Mutating an antibody Fv against a plasmid stabilization system protein

The target is a plasmid stabilization system protein from Cyanobacteriota: MVLRIFISPKATRDLDNISDYLAQNNPDVALRFFDTTRQTIAKLAQTPYLGSLYFSNNSQLEGLRKWKVKGFDKYLIFYLIENEQLIIIRILHVSRNIRKIFNQEN

The starting design is an antibody Fv: VH: EVKLVESGGGLVKLGGSLKLSCAASGFTFDFPFESWVRQTPEKRLELVAAISQRGAITYYPDTVKGLFTISRDNAKNTLYLQMSRLKSEDTALYYCTRAVRLGGDFGYIEYWGQGTSVTVSS VL: DIVLTQSTSSLSASLGDRVTITCRASQDIIDFLSWYQQRPDGTVKLLIYYAAFLQSGVPSRFSGSGSGTDYSLTITNLEQEDIATYFCQQSSSLLRTTFGGGTKLEIK

Modelled complex:
């Protein structure tokens, strides 16, 4: 079963910000990141339990999972599975204070 | 109501230049990319240029690389296609397009203009 | 580049018929396939995205199916307004998107 993909506004901005950052040094890398992120999300829509659980204090994010962007090991896709949807919550670099970000997510 | 309106098409000689414009109105949301898609006289559709919303990433297929230039004027919400050294193969109906960003999927072309016709003659 | 092949370039059918238009990709496109309707006046409209999801405002007589490399668009209860050319598009590589050759549908 393939889940319907929903990319949140914040995750959309994450993708744009990361792509712009990468493009400053190498536009081809930015293009690859953009496409590979979409392809990784499509894989998750087919096999949504691939990602490991990420535990936070934010009850609205119960069941949040994380999965690496293929080929970009420092970037994580954070997502939920609800009502046969794959909901992409954030796309974050591993150096970010992820715990703080999700404690403020509401 | 969202819409895309192309302009600047017309008749041009072989080897000539032409600049197409696309005015966008009614969009209150972000998009991953805009593009120019052309339809040949044989009715085939092909991407000829694409640009990310912020302009950091551009793409051209080999057939037009170095000949066409896509650009944006963010203040005017207008997309451009500068075409140079036009060949007969460039005769086509040129569409301005925007991809869908939200609603569960992205990268699908939800918004199309009506197209502007370019005819390259000898 | 990923090649999309619509094996049928022209199709004639009667009002009320069921028609199926096929699209084959040269490699797995992971359901990143959309279907567009181009009317005779040149207006292009998204019908189906992500292989099988119906775009808002599109009649339910349109449906999409398939996976991997093989996809199809089905139109049931064919109506006069369905006279158009139908294109598939892959967006597994967003900025390197490609289109099928189109299938022109006519009502006899």
């Amino acid at each position: 079963m393939v889940l319907r993909i929903f990319i949140s506004p914040k995750a959309t901005r994450d993708l744009d910000n990361i792509s712009d950052y990468l493009a400053q040094n190498n536009p081809d890398v930015a293009l690859r990141f953009f496409d590979t992120t979409r392809q990784t999300i499509a894989k998750l829509a087919q096999t949504p339990y691939l990602g490991s659980l990420y535990f936070s204090n934010n009850s609205q994010l119960e069941g949040l999972r994380k999965w690496k962007v293929k080929g970009f090991d420092k970037y994580l896709i954070f997502y939920l599975i609800e009502n046969e949807q794959l909901i992409i919550i954030r796309i974050l670099h591993v150096s970010r204070n992820i715990r703080k970000i999700f404690n403020q997510e509401n | 109501e969202v819409k895309l309106v192309e302009s600047g098409g017309g008749l041009v000689k072989l080897g000539g230049s032409l600049k197409l414009s696309c005015a966008a109105s009614g969009f209150t949301f972000d998009f991953p990319f805009e593009s120019w898609v052309r339809q040949t006289p044989e009715k085939r559709l092909e991407l000829v240029a694409a640009i990310s919303q912020r302009g950091a990433i551009t793409y051209y297929p080999d057939t037009v690389k170095g000949l066409f230039t896509i650009s944006r004027d963010n203040a005017k919400n207008t997309l451009y296609l500068q075409m140079s050294r036009l060949k007969s193969e460039d005769t086509a109906l040129y569409y301005c397009t925007r991809a869908v960003r939200l609603g569960g999927d992205f990268g699908y072309i939800e918004y199309w203009g009506q197209g502007t016709s370019v005819t390259v003659s000898s | 580049d990923i090649v999309l092949t619509q094996s049928t370039s022209s199709l004639s059918a009667s009002l009320g018929d069921r028609v199926t238009i096929t699209c084959r990709a040269s490699q797995d496109i992971i359901d990143f396939l959309s279907w567009y309707q181009q009317r005779p006046d040149g207006t292009v409209k998204l019908l189906i995205y992500y292989a099988a999801f119906l775009q808002s405002g599109v009649p339910s007589r349109f449906s999409g199916s398939g996976s991997g490399t093989d996809y199809s668009l089905t139109i049931t209860n064919l109506e006069q307004e369905d006279i158009a050319t139908y294109f598939c598009q892959q967006s597994s590589s967003l900025l390197r998107t490609t289109f099928g050759g189109g299938t022109k549908l006519e009502i006899k």

The site spans target helices, including Asp16, Asp20 and the stretch from Ala30 to Ala42, and a strand running from Arg4 to Ile7. Antibody residues carry a VH or VL label and are numbered sequentially along each chain; unlabelled residues belong to the target. All structures and binding effects described here are computed, not measured. Each trial is compared with the working design, the best one so far, which changes only when a mutation is kept.

Trial 1 makes VH R101Y in CDR-H3, and predicted binding is unchanged. The arginine rests against Thr12 and forms a salt bridge with Asp16. Tyrosine retains only the Thr12 contact, while VL Tyr50 picks up Ala42. The salt bridge may be dispensable, or the new contact may offset its loss. Arginine stays.

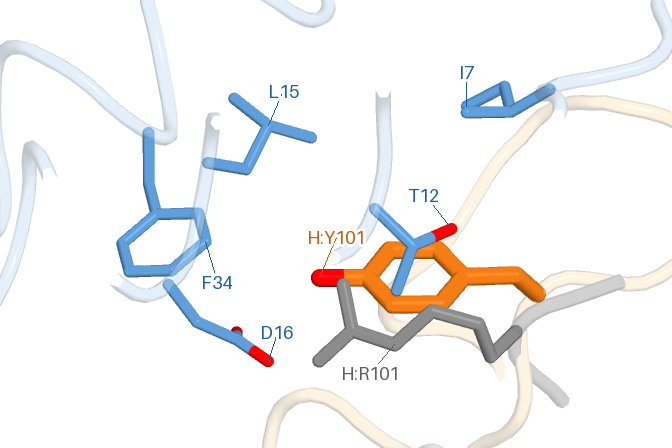
VH R101Y is shown with target Thr12 and Asp16, with the old side chain gray, the new one orange and target residues blue. Throughout, dashed lines are the polar contacts of just the one model drawn; a bond that most other predictions lack is treated as absent in the text.

In trial 2, VH F106P is predicted to improve binding. The phenylalanine touches Leu15, Phe34 and Arg38, with a backbone hydrogen bond to Arg38. Proline keeps only Phe34, but VH Gly103 gains a backbone-to-backbone hydrogen bond with Ile7. Proline's restricted backbone may shape CDR-H3 to pair with the target strand. The mutation is kept.

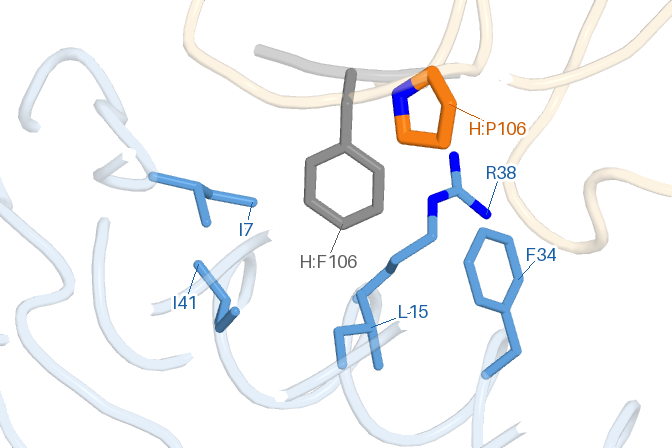
VH F106P is shown with target Leu15, Phe34 and Arg38.

Trial 3 introduces VH G104D in the same loop, and predicted affinity decreases. Glycine only grazes Ile7 and Thr12, whereas aspartate lies against Phe6 and Ile7 and hydrogen-bonds to the Ile7 backbone. However, VH Gly103 loses its bond to Ile7, and VL Phe53 leaves Arg4. The new contacts seem to displace better ones.

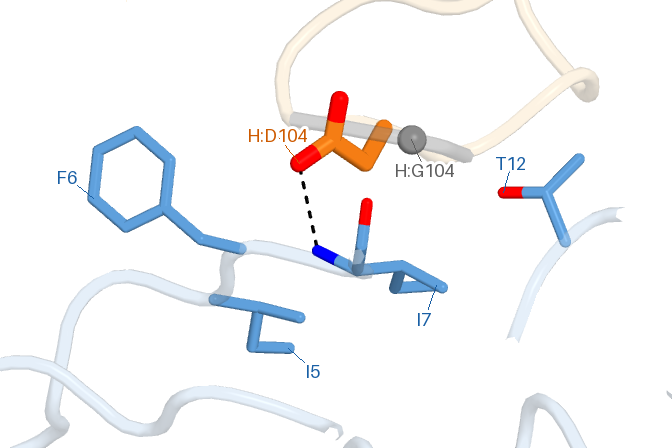
VH G104D is shown with target Phe6, Ile7 and Thr12.

With VL F32W in trial 4, the design is less likely to bind, by the model. This CDR-L1 phenylalanine sits against Arg38, Gln39 and Ala42. Tryptophan trades Gln39 for Ile5, and VL Ile30 also loses Gln39. Although VL Arg96 gains a salt bridge with Asp35, the larger ring may fit this helix less well.

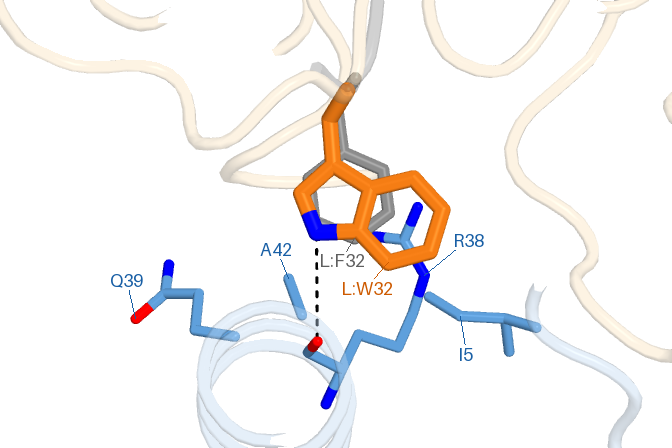
VL F32W is shown with target Ile5, Arg38, Gln39 and Ala42.

Trial 5, VL L95F in CDR-L3, is predicted to be advantageous. Both side chains meet Leu31, but the aromatic ring may cover that hydrophobic residue more fully. Across the interface, VH Gln53 now reaches Asp16 and VH Ala56 reaches Asp20. The phenylalanine joins the working design.

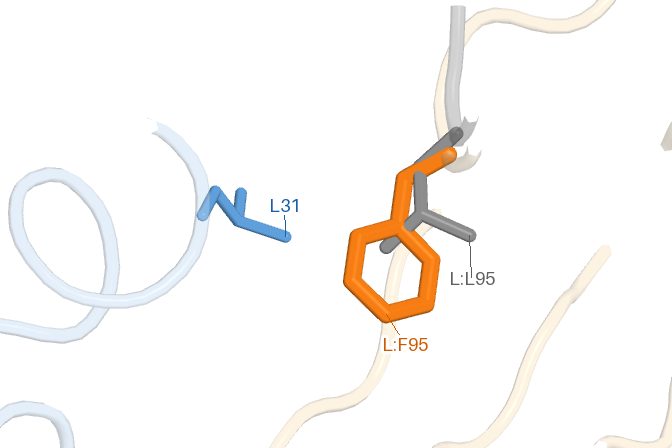
VL L95F is shown with target Leu31.

Trial 6 makes VH A56G in CDR-H2, and predicted binding is reduced. Alanine rests on Asp20, while glycine has no lasting contact with the target. Removing the methyl group probably costs a small packing surface and may also loosen the loop.

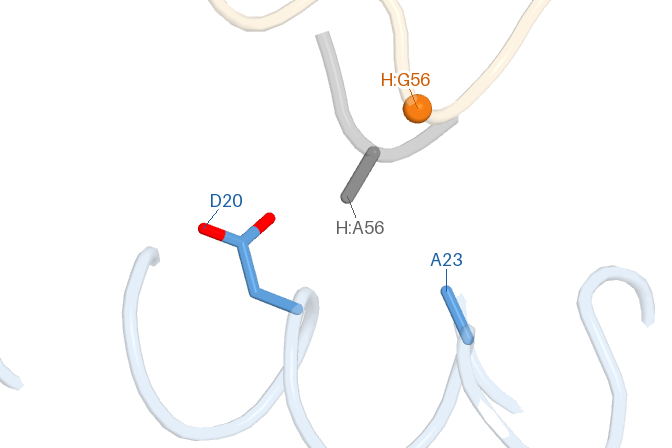
VH A56G is shown with target Asp20 and Ala23.

In trial 7, VH G107Q is predicted to be damaging. Either residue only brushes Arg38, so the cause probably lies elsewhere. VH Pro106 gains Ile5 and VH Tyr108 gains Phe34, but VH Gln53 leaves Asp16, VH Ala56 leaves Asp20, and the bond between VH Gly103 and Ile7 disappears. This suggests an unfavorable rearrangement of CDR-H3.

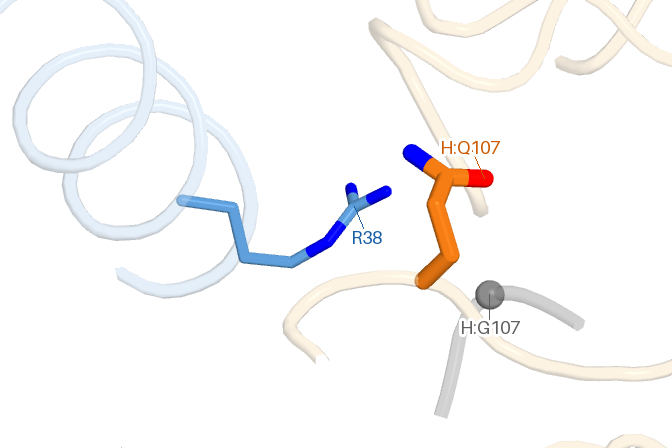
VH G107Q is shown with target Arg38.

Trial 8 tests VH D105L, which is predicted to impair binding. The aspartate forms a salt bridge with Arg38; leucine instead nestles among Ile5, Ile7, Arg38 and Ile41. VH Pro106 adds packing and a backbone hydrogen bond to Arg38, but VH Gly103 loses Ile7 and VH Gln53 loses Asp16. The extra hydrophobic contact apparently cannot repay the lost charge pair and strand bond.

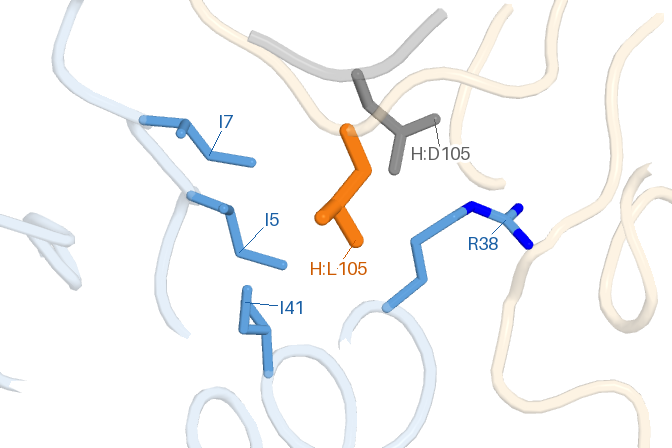
VH D105L is shown with target Ile5, Ile7, Arg38 and Ile41.

With VL S92Y in trial 9, predicted affinity increases. Tyrosine preserves the serine's backbone hydrogen bond to Gln39 and also lies against that residue. The added surface plausibly outweighs two losses, the VH Gln53 contact with Asp16 and the VL Ser93 hydrogen bond to Asp35. This mutation is carried forward.

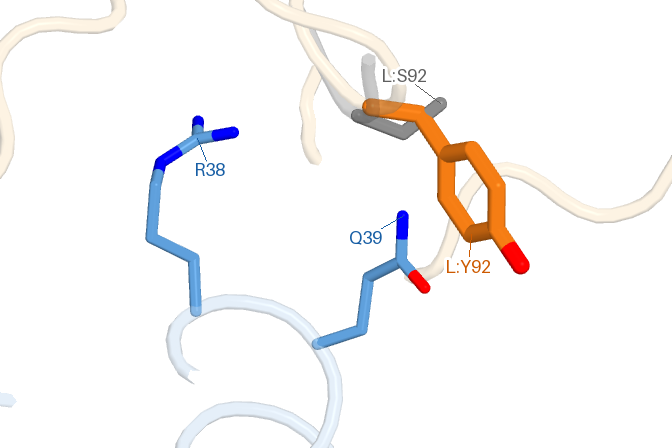
VL S92Y is shown with target Arg38 and Gln39.

Trial 10 makes the neighboring mutation VL S91Y, and predicted binding is reduced. The backbone hydrogen bond to Arg38 persists, but the ring adds no target contact of its own. VL Leu94 gains Arg38, while VH Arg101 loses Thr12. The bulky side chain may be disturbing nearby loops.

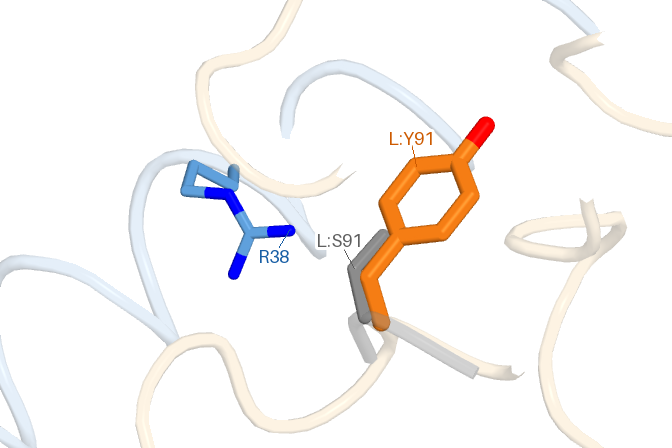
VL S91Y is shown with target Arg38.

In trial 11, VL L94F is predicted to be tolerated. Like leucine, phenylalanine touches Phe34 and hydrogen-bonds to Asp35 through the backbone. It also reaches Arg38, and VH Ile57 gains Ala23, yet these additions bring no clear benefit. The working design keeps leucine.

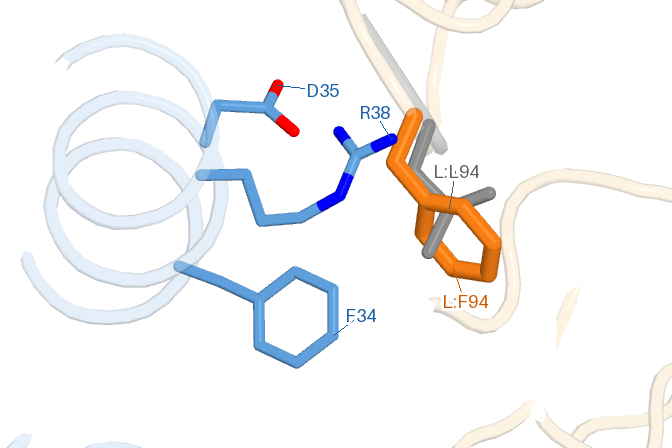
VL L94F is shown with target Phe34, Asp35 and Arg38.

Trial 12 introduces VL F53N in CDR-L2 and leaves predicted binding unchanged. Phenylalanine leans on Arg4, whereas asparagine makes no consistent target contact. That interaction therefore seems to contribute little. The mutation is not adopted.

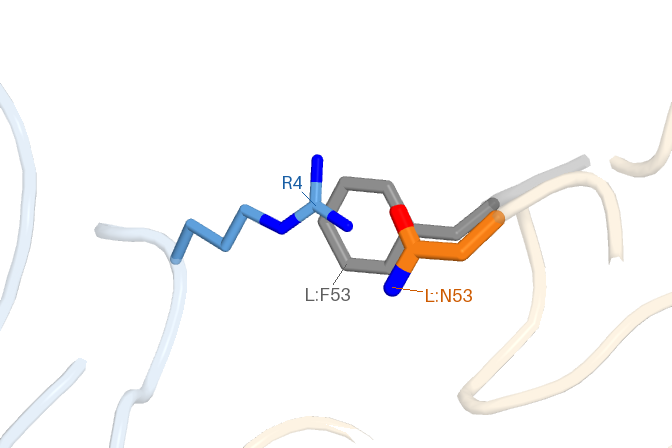
VL F53N is shown with target Arg4.

VL S91P, in trial 13, is predicted to be tolerated. The backbone hydrogen bond to Arg38 survives, as it does with tyrosine. Since all three residues make this bond, size may be what separates them, with compact serine and proline fitting better. Serine remains.

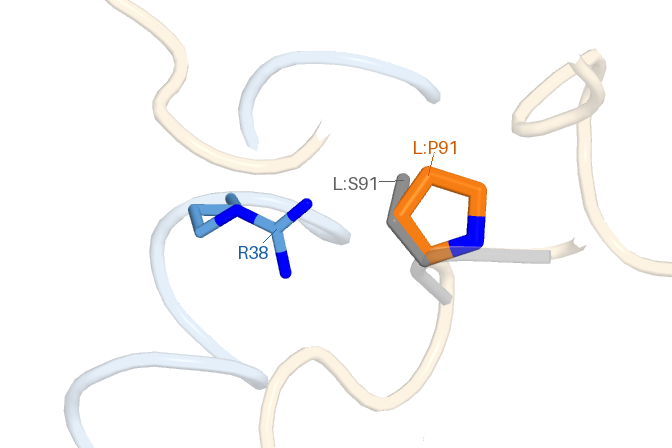
VL S91P is shown with target Arg38.

Trial 14 makes VH G104A, and the design is less likely to bind, by the model. Glycine's faint contacts with Ile7 and Thr12 vanish, although VH Gln53 regains Asp16. With both alanine and aspartate disfavored, this position may need a backbone shape or close approach that glycine allows best.

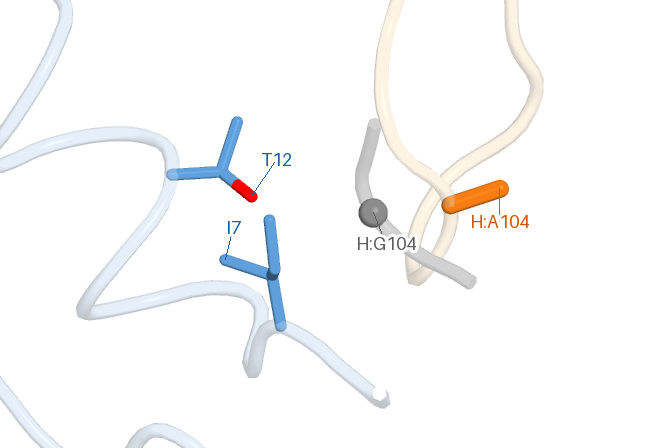
VH G104A is shown with target Ile7 and Thr12.

In trial 15, VH G103N leaves predicted affinity about the same. Asparagine maintains the backbone pairing with Ile7 and adds contact with Phe6, while VL Leu94 gains Arg38. The main chain appears to matter more here than the side chain. Glycine is retained.

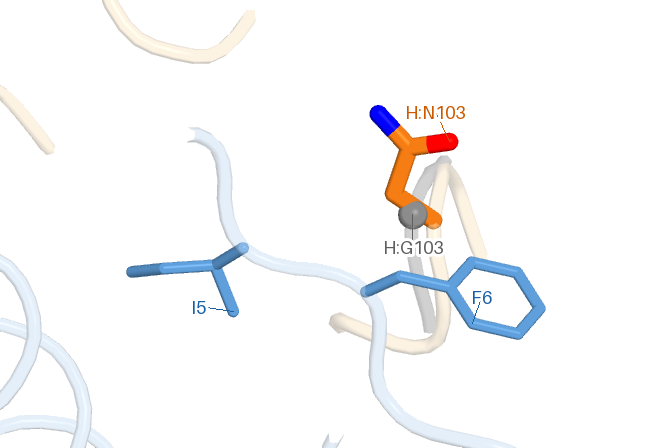
VH G103N is shown with target Ile5 and Phe6.

Trial 16, VH R54D in CDR-H2, is predicted to be damaging. Arginine hydrogen-bonds to Asn17 and forms a salt bridge with Asp20. Aspartate gives up both and places a negative charge beside Asp20, which also loses its contact with VH Ala56. Replacing attraction with repulsion is the likely cause.

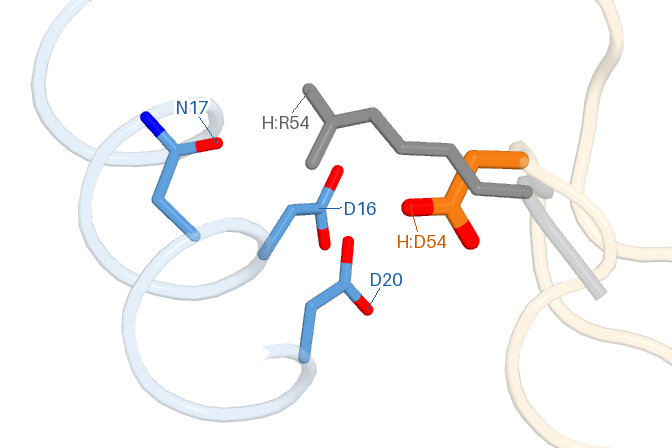
VH R54D is shown with target Asp16, Asn17 and Asp20.

With VL F53Y in trial 17, predicted binding is unchanged. Both rings rest against Arg4, and the hydroxyl adds no new target interaction. Together with the asparagine result, this suggests a permissive position. Phenylalanine stays.

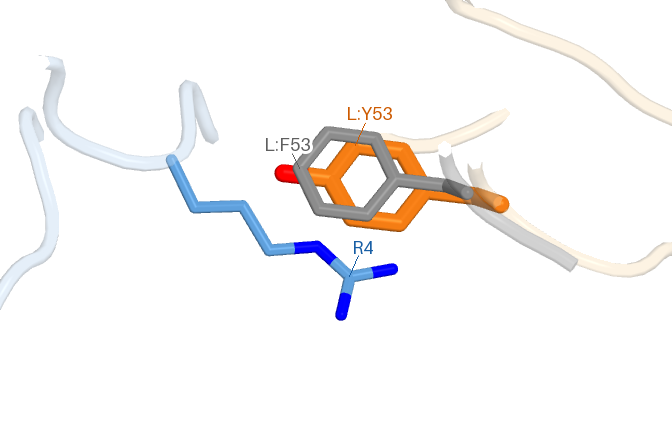
VL F53Y is shown with target Arg4.

Trial 18 makes VL Y92V, and predicted affinity decreases. Valine keeps the packing and backbone hydrogen bond with Gln39 and adds a backbone bond to Arg38. However, VH Ala56 loses Asp20, and VH Ile57 loses Ser19 and Leu31. Tyrosine outperforms both serine and valine, perhaps because its broad ring covers Gln39 better or seats the Fv more favorably.

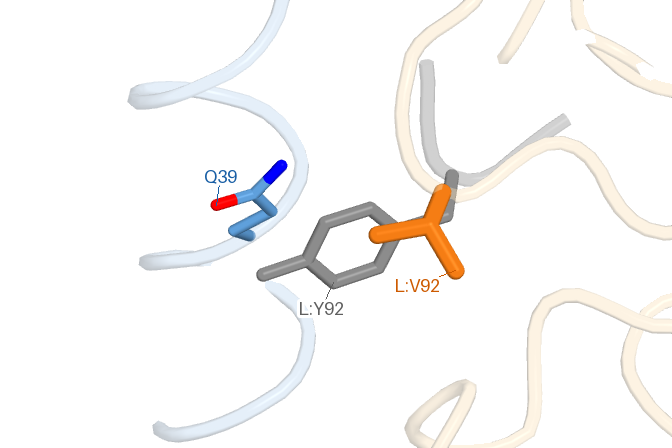
VL Y92V is shown with target Gln39.

The best design combines VH F106P, VL L95F and VL S92Y, and by the model it is far more likely to bind than the starting design: VH: EVKLVESGGGLVKLGGSLKLSCAASGFTFDFPFESWVRQTPEKRLELVAAISQRGAITYYPDTVKGLFTISRDNAKNTLYLQMSRLKSEDTALYYCTRAVRLGGDPGYIEYWGQGTSVTVSS VL: DIVLTQSTSSLSASLGDRVTITCRASQDIIDFLSWYQQRPDGTVKLLIYYAAFLQSGVPSRFSGSGSGTDYSLTITNLEQEDIATYFCQQSYSLFRTTFGGGTKLEIK

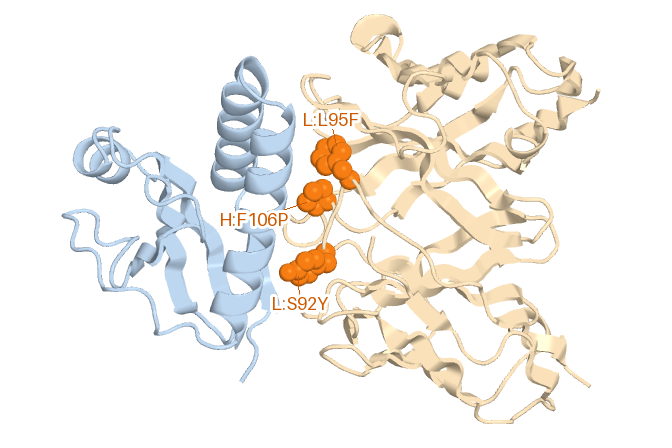
The whole final complex is shown with the target pale blue, the binder pale orange and the side chains that differ from the start as orange spheres.

The predictions favor a binder that pairs with the target strand while covering the neighboring helices. In CDR-H3, that means proline at VH 106, glycines at VH 104 and 107, and a backbone hydrogen bond from VH 103 to Ile7. They also favor complementary charges, with VH Arg54 facing Asp20 and VH Asp105 facing Arg38. Along the helices, the preferred packing comes from VL Phe95 on Leu31, VL Tyr92 on Gln39, VL Phe32 across Arg38, Gln39 and Ala42, and the small VH Ala56 against Asp20.

The model tolerates the substitutions tried at VH 101, VH 103, VL 53 and VL 94, and accepts serine or proline at VL 91. It disfavors breaking the charge pairs at VH 54 and 105, adding bulk at VL 32 or 91, shrinking VH 56 or VL 92, and gaining side-chain contacts at the expense of the backbone bond to Ile7.